# Editing a minibinder against a phage regulatory CII family protein

A tryptophan on the target's first helix marked this binding site, with a methionine and several arginines nearby and acidic helices forming the other side. The target was a phage regulatory CII family protein from Pseudomonadota, possibly just one domain of it, and the binder had 84 residues.

Target sequence: MKPDQKRRWHAMHARRLIAACGGLDESAGVCRVQKSQLSDYQSPHVEAFMPADVMADLEAYAGEPIYSRALVGELPEAAPVCLTEEVCDVVESAADLQRQVRRALADGSITPAEREALQRSHADLLAELAQVGAELARGA

Starting binder: DNYVKSLIIRSRGKGGGRPPLSFRLEFDKPVDLDLAKLIQEIIREMDDPKEIIDFIKDVLKDDGVDLNDDWDEFEAFIKEFKAQ

The predicted pose of the binder on its target:
Amino acid sequence: MKPDQKRRWHAMHARRLIAACGGLDESAGVCRVQKSQLSDYQSPHVEAFMPADVMADLEAYAGEPIYSRALVGELPEAAPVCLTEEVCDVVESAADLQRQVRRALADGSITPAEREALQRSHADLLAELAQVGAELARGA
Amino acid sequence: DNYVKSLIIRSRGKGGGRPPLSFRLEFDKPVDLDLAKLIQEIIREMDDPKEIIDFIKDVLKDDGVDLNDDWDEFEAFIKEFKAQ
Repeated sequence: MKPDQKRRWHAMHARRLIAACGGLDESAGVCRVQKSQLSDYQSPHVEAFMPADVMADLEAYAGEPIYSRALVGELPEAAPVCLTEEVCDVVESAADLQRQVRRALADGSITPAEREALQRSHADLLAELAQVGAELARGA
Repeated sequence: DNYVKSLIIRSRGKGGGRPPLSFRLEFDKPVDLDLAKLIQEIIREMDDPKEIIDFIKDVLKDDGVDLNDDWDEFEAFIKEFKAQ
């Protein structure tokens, strides 16, 4: 993950955790850092990362390991699941296209609405194949 | 290295015969794959459609990227997506 996206990723999960605690004011009351630092942690524009002890205090208050669970999900063994899901999307798009073609040709003609639906399914399949191709190139 | 011009957002379905929701998000210029995947994760992990839209707007604006799509249509899709 590129540094900008990594910063934004951490900001998103910090925001989720702070929201679960009731917002910035409530969160500041249960950990050692001030509201201004917490605001920085949840900003996608600021390179500031929530310390582990603050995370632990907020998660204990929220009653759920919101940020910690997300961190575990970023372990290297999670990447094969992402590729599998993308390939499953391709299979579903192809199945949709096959069904639409079969229905359209059952009466011997393609209506304008059926043509538009086929064109949309074709575009979706191309986009999903491109996503799979890009993911495979990352792994190389 | 890896850039995309569009991103398909699909519900993973609750099973059964109901068709999944999908939306093709079109960017006004190519975005890197990591940003596209971050957008998918924002949509999946955050709960509030308004906050989801605002967060995505913030990160796209930082990169000088806009959508070719109507933001109101995208927000309507997000509301439907989270209602599943």

The structures and binding outcomes were all predictions, with no experimental measurements behind them. Each design made one edit to the current lead, the best binder up to that point. Edited residues belonged to the binder, and the partners they contacted belonged to the target.

## Isoleucine 8 to leucine

Ile8, on the binder's first strand, lay against Asp124, Ala127 and Glu128, and its backbone hydrogen-bonded to Gln131. Given leucine, the model expected essentially unaltered binding, so the starting design remained the current lead. Leucine kept everything except the Ala127 contact, suggesting that the exact branching mattered little.

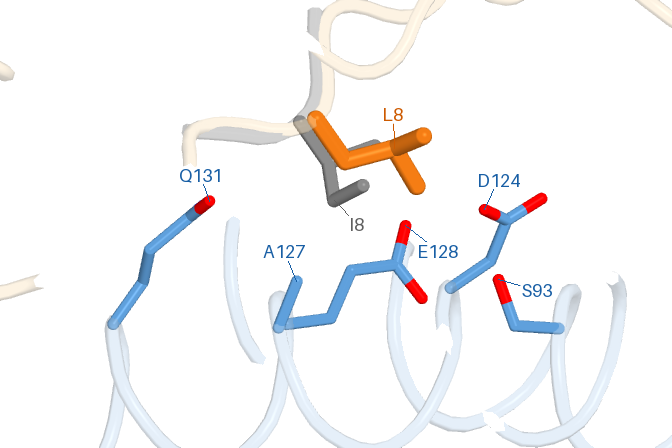
Isoleucine 8 (gray) to leucine (orange), with target residues in blue, including Asp124, Glu128 and Gln131. The close-ups each come from a single predicted structure, whose polar contacts are dashed; the text follows the consensus of the predictions, so the two can differ.

## Arginine 24 to lysine

On the second strand, Arg24 touched Ala123 and formed a salt bridge with Asp124. Lysine left an about equally good binder in the prediction and was not kept. It gave up Ala123 but preserved the salt bridge, probably the more useful interaction.

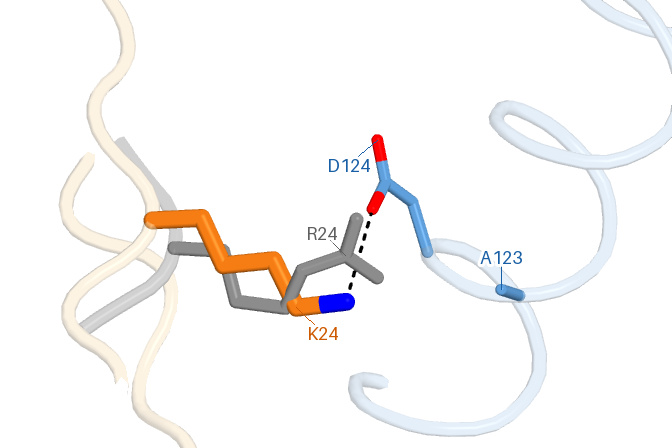
Arginine 24 to lysine, with target Ala123 and Asp124.

## Leucine 35 to asparagine

Leu35, in the binder's first helix, rested against Gln5. For asparagine, the predicted outcome was a large loss of affinity, and leucine stayed. Asparagine still touched Gln5 and added a hydrogen bond, but binder Asp32 lost its salt bridge to target Lys2. A small polar group apparently could not replace leucine's nonpolar bulk.

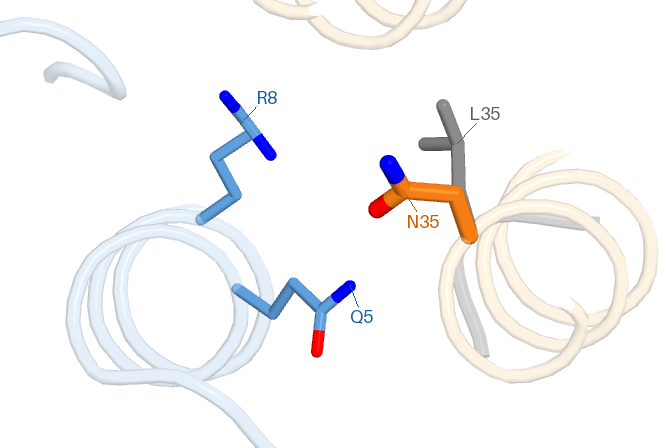
Leucine 35 to asparagine, with target Gln5 and Arg8.

## Lysine 37 to arginine

Lys37, in the same helix, paired with Glu86 and Glu135 while sitting near the positive Arg138. The arginine variant was judged better in predicted binding and became the current lead. It held both salt bridges, touched Ala134 and hydrogen-bonded to the backbone of Gln131. Its broad guanidinium group probably reached more partners, although contacts along the binder's first strand also shifted.

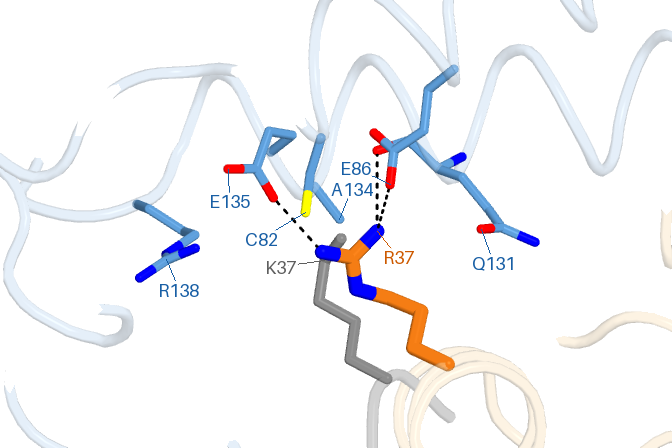
Lysine 37 to arginine, with target Glu86, Gln131, Ala134, Glu135 and Arg138.

## Leucine 38 to methionine

The next residue, Leu38, nestled against Arg8 and Trp9. Given methionine, the model expected sharply diminished binding, and the edit was dropped. Methionine kept both partners and reached Met12, but binder Asp32 and Asp34 lost contacts with the target's first two residues. The longer, more flexible chain may have disturbed how the helix was seated.

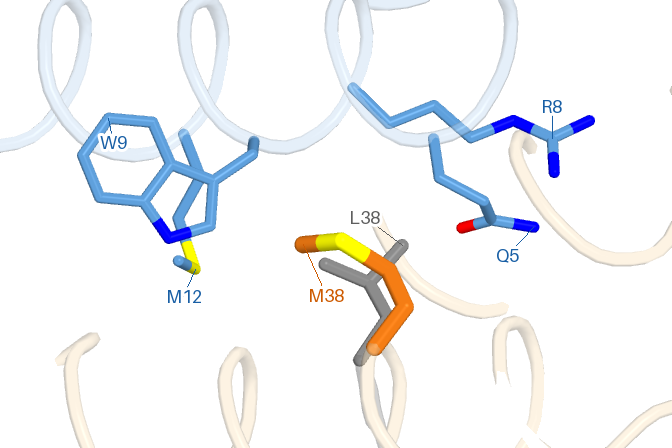
Leucine 38 to methionine, with target Arg8, Trp9 and Met12.

## Glutamate 45 to tryptophan

Near the end of the first helix, Glu45 lay along Met12, His13 and Arg16, making a salt bridge and a backbone hydrogen bond with the arginine. Tryptophan left predicted binding about as strong, so glutamate stayed. The ring retained the packing and backbone bond and reached Ala70, which perhaps offset the lost salt bridge.

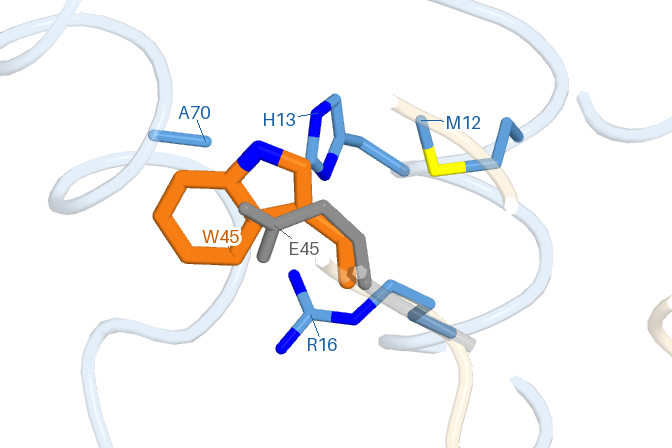
Glutamate 45 to tryptophan, with target Met12, His13, Arg16 and Ala70.

## Aspartate 62 to alanine

Asp62, in the binder's second helix, formed a salt bridge with Arg8 and a hydrogen bond with His45. The prediction for alanine was a loss of affinity, and the current lead stood. Alanine only grazed Arg8, so the likely cost was the carboxylate that had engaged both partners.

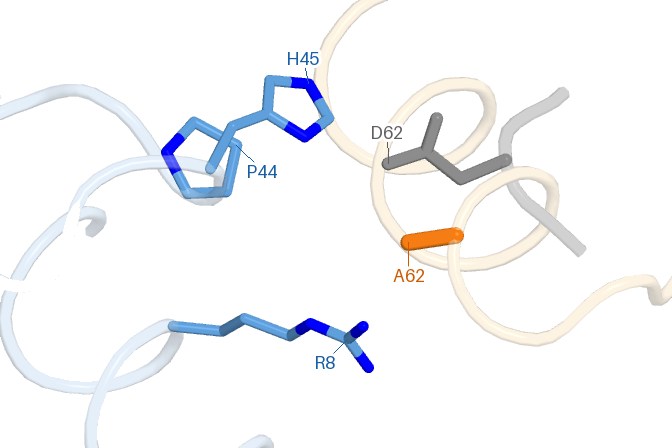
Aspartate 62 to alanine, with target Arg8, Pro44 and His45.

## Glutamine 40 to lysine

In the current lead, Gln40 of the first helix hydrogen-bonded to Gln131. The lysine variant came out ahead in computed binding and took over, carrying Arg37 with it. Lysine retained that bond and added salt bridges to Glu86 and Asp89. A positive charge seemed well suited to this acidic patch.

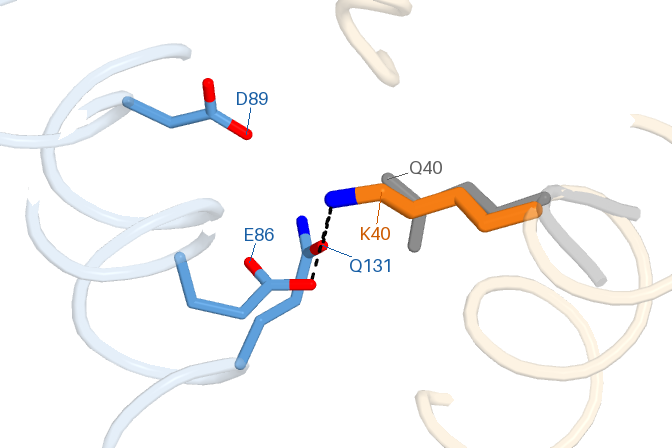
Glutamine 40 to lysine, with target Glu86, Asp89 and Gln131.

## Leucine 35 to threonine

Leu35 still leaned on Gln5. Given threonine, the model expected much weaker binding, and leucine was retained. Threonine hydrogen-bonded to Gln5 but no longer packed against it. As with asparagine, a new hydrogen bond appeared to be a poor trade for a larger hydrophobic side chain.

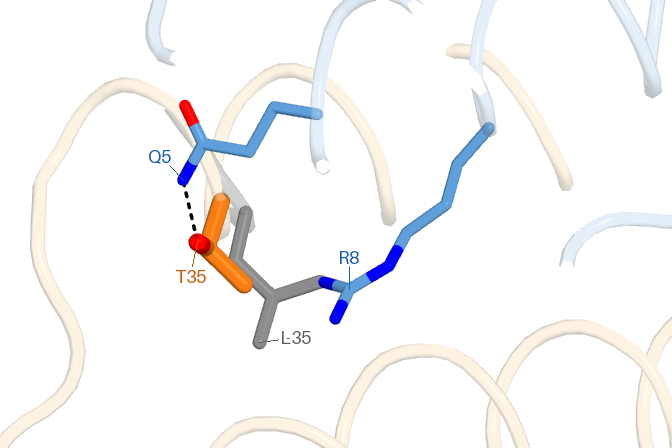
Leucine 35 to threonine, with target Gln5 and Arg8.

## Glutamate 26 to aspartate

Glu26, on the second strand, had no lasting contact with the target. Aspartate left the binder's predicted strength about the same and was not adopted. It found no partner either, so shortening the chain presumably mattered little.

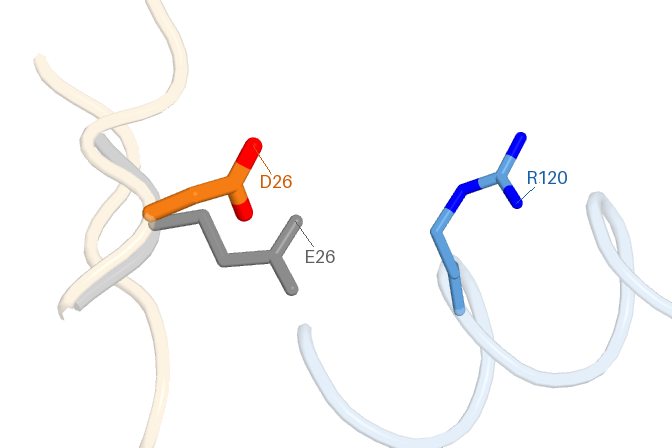
Glutamate 26 to aspartate, with target Arg120.

## Tyrosine 3 to tryptophan

Tyr3, in the binder's opening loop, hydrogen-bonded to Lys2. For tryptophan, the forecast was no real change in affinity, and tyrosine stayed. The new ring made no persistent contact, which suggested that the original bond contributed little.

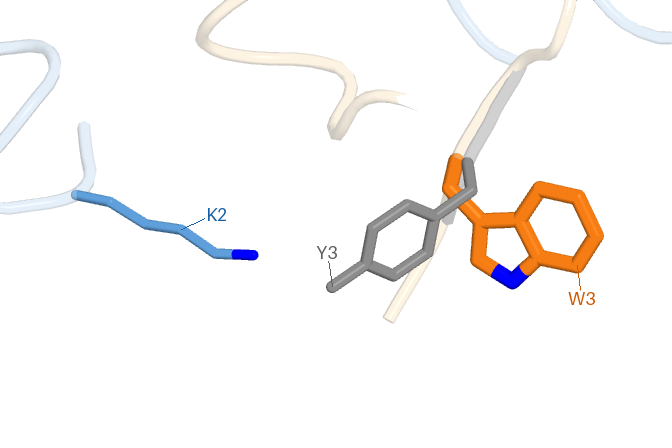
Tyrosine 3 to tryptophan, with target Lys2.

## Lysine 40 to alanine

Lys40 linked Glu86, Asp89 and Gln131. Against the current lead, the alanine variant was judged worse in predicted binding and set aside. Alanine reached none of the three, and binder Arg10 also lost some contact with target Asp89. This supported the idea that lysine's charge and reach were useful.

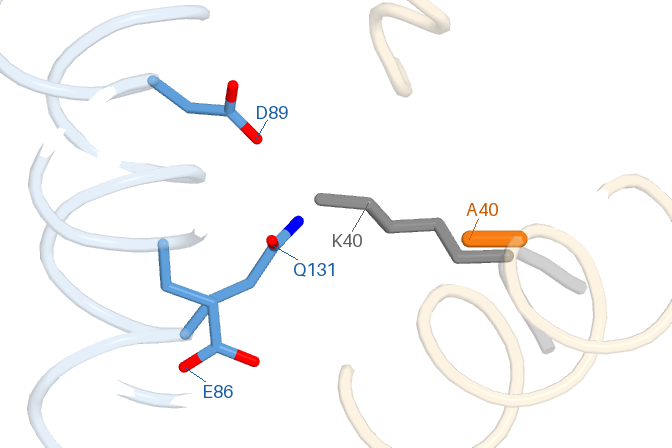
Lysine 40 to alanine, with target Glu86, Asp89 and Gln131.

## Valine 59 to glutamine

Val59, in the second helix, sat against Arg8. Given glutamine, the model expected a steep fall in binding, so valine remained. Glutamine hydrogen-bonded to Arg8 and touched both it and Pro44, while binder contacts with target Met1 and Lys2 slipped. Partly burying a polar amide may have cost more than the new bond returned.

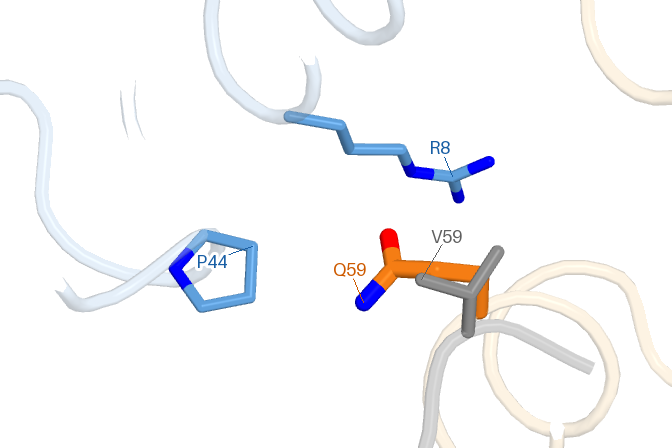
Valine 59 to glutamine, with target Arg8 and Pro44.

## Phenylalanine 55 to methionine

Phe55, one turn earlier, fitted among Ala11, Met12, Arg15 and Pro44. Methionine left a far weaker binder in the prediction and was discarded. It touched the same four residues, so the local contacts did not explain the drop. A rigid ring may have filled the space better, and binder contacts with target Met1 and Lys2 again fell away.

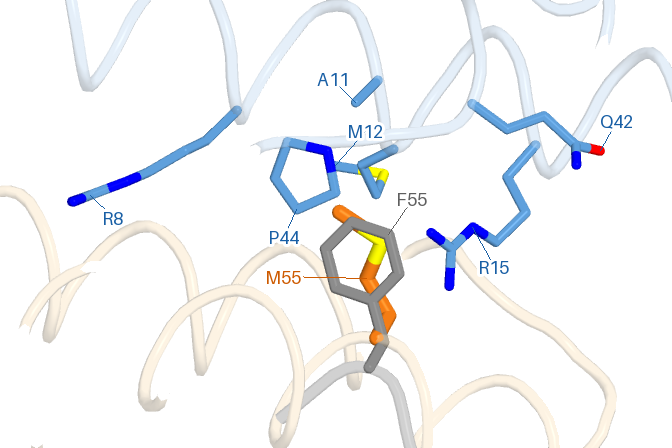
Phenylalanine 55 to methionine, with target Ala11, Met12, Arg15 and Pro44.

## Isoleucine 8 to arginine

By this stage, binder Ile8 touched only Asp124. The predicted result for arginine was about the same affinity, and the current lead was unchanged. Arginine swapped that packing for a salt bridge with Asp124. Taken with the leucine result, this pointed to a tolerant position.

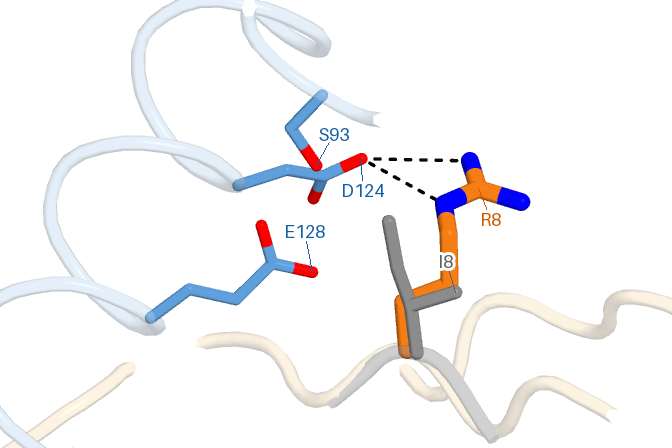
Isoleucine 8 to arginine, with target Ser93, Asp124 and Glu128.

## Arginine 24 to glutamine

Arg24 now lay against Arg120 and Asp124, still forming a salt bridge with the latter. The glutamine variant fell behind in computed binding and was not kept. It offered Asp124 only a hydrogen bond, and binder Arg10 lost its hold on target Asp89. Since lysine had been tolerated, positive charge was probably what counted.

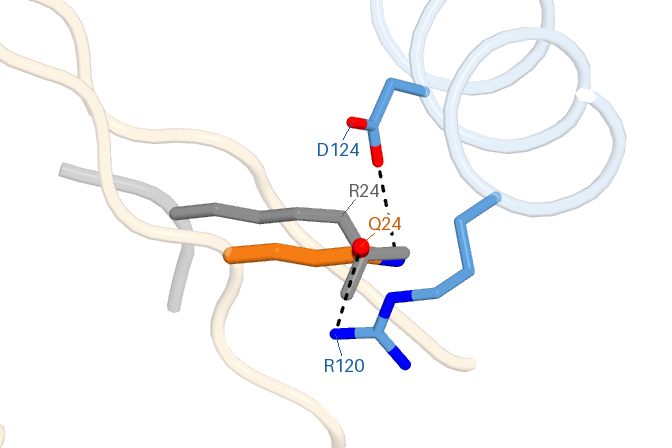
Arginine 24 to glutamine, with target Arg120 and Asp124.

## Valine 59 to isoleucine

Val59 still had Arg8 as its only partner. Given isoleucine, the model expected improved binding, and this design became the current lead. Isoleucine kept Arg8 and extended to Pro44. Glutamine had reached Pro44 too, so the benefit probably came from filling that space with a nonpolar group.

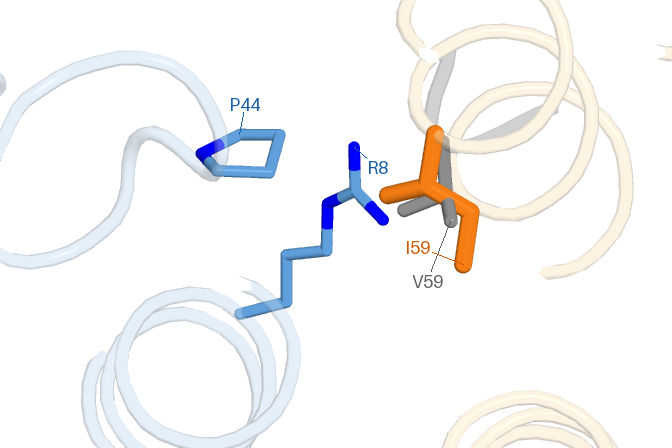
Valine 59 to isoleucine, with target Arg8 and Pro44.

## The resulting binder

The best design combined lysine 37 to arginine, glutamine 40 to lysine and valine 59 to isoleucine. It was predicted to bind far better than the start, with a confidently modelled interface.

Final binder: DNYVKSLIIRSRGKGGGRPPLSFRLEFDKPVDLDLARLIKEIIREMDDPKEIIDFIKDILKDDGVDLNDDWDEFEAFIKEFKAQ

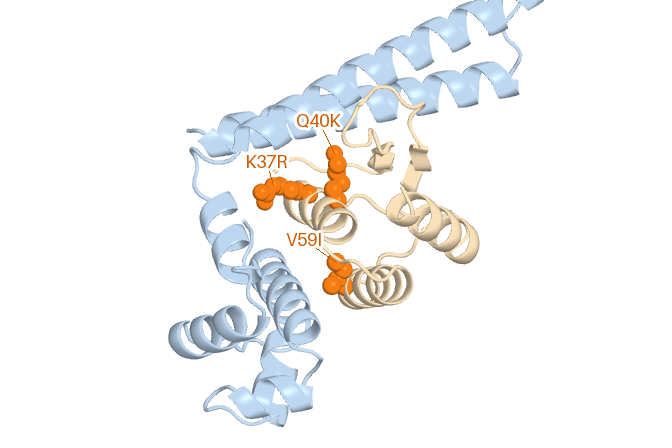
The final complex, with the target pale blue, the binder pale orange and the side chains that differ from the start as orange spheres.

## What this target wanted from a binder

Along the target's first helix and around its Pro44, the predictions favored well-fitted hydrophobic side chains: binder Leu35 against Gln5, Leu38 against Arg8 and Trp9, Phe55 beside Met12, and Ile59 between Arg8 and Pro44. They also preferred aspartate to alanine at binder position 62, near target Arg8 and His45.

Across the target's acidic helices, they favored positive charge: binder Arg37 near Glu135, Lys40 facing Glu86 and Asp89, and arginine or lysine at position 24 facing Asp124. Binder positions 3, 8, 26 and 45 tolerated the edits tried, without a predicted gain.

The predictions argued against removing the charges at binder positions 24, 40 and 62. They argued most strongly against polar replacements at 35 or 59, even with a new hydrogen bond, and against methionine at 38 or 55, even with every local partner retained.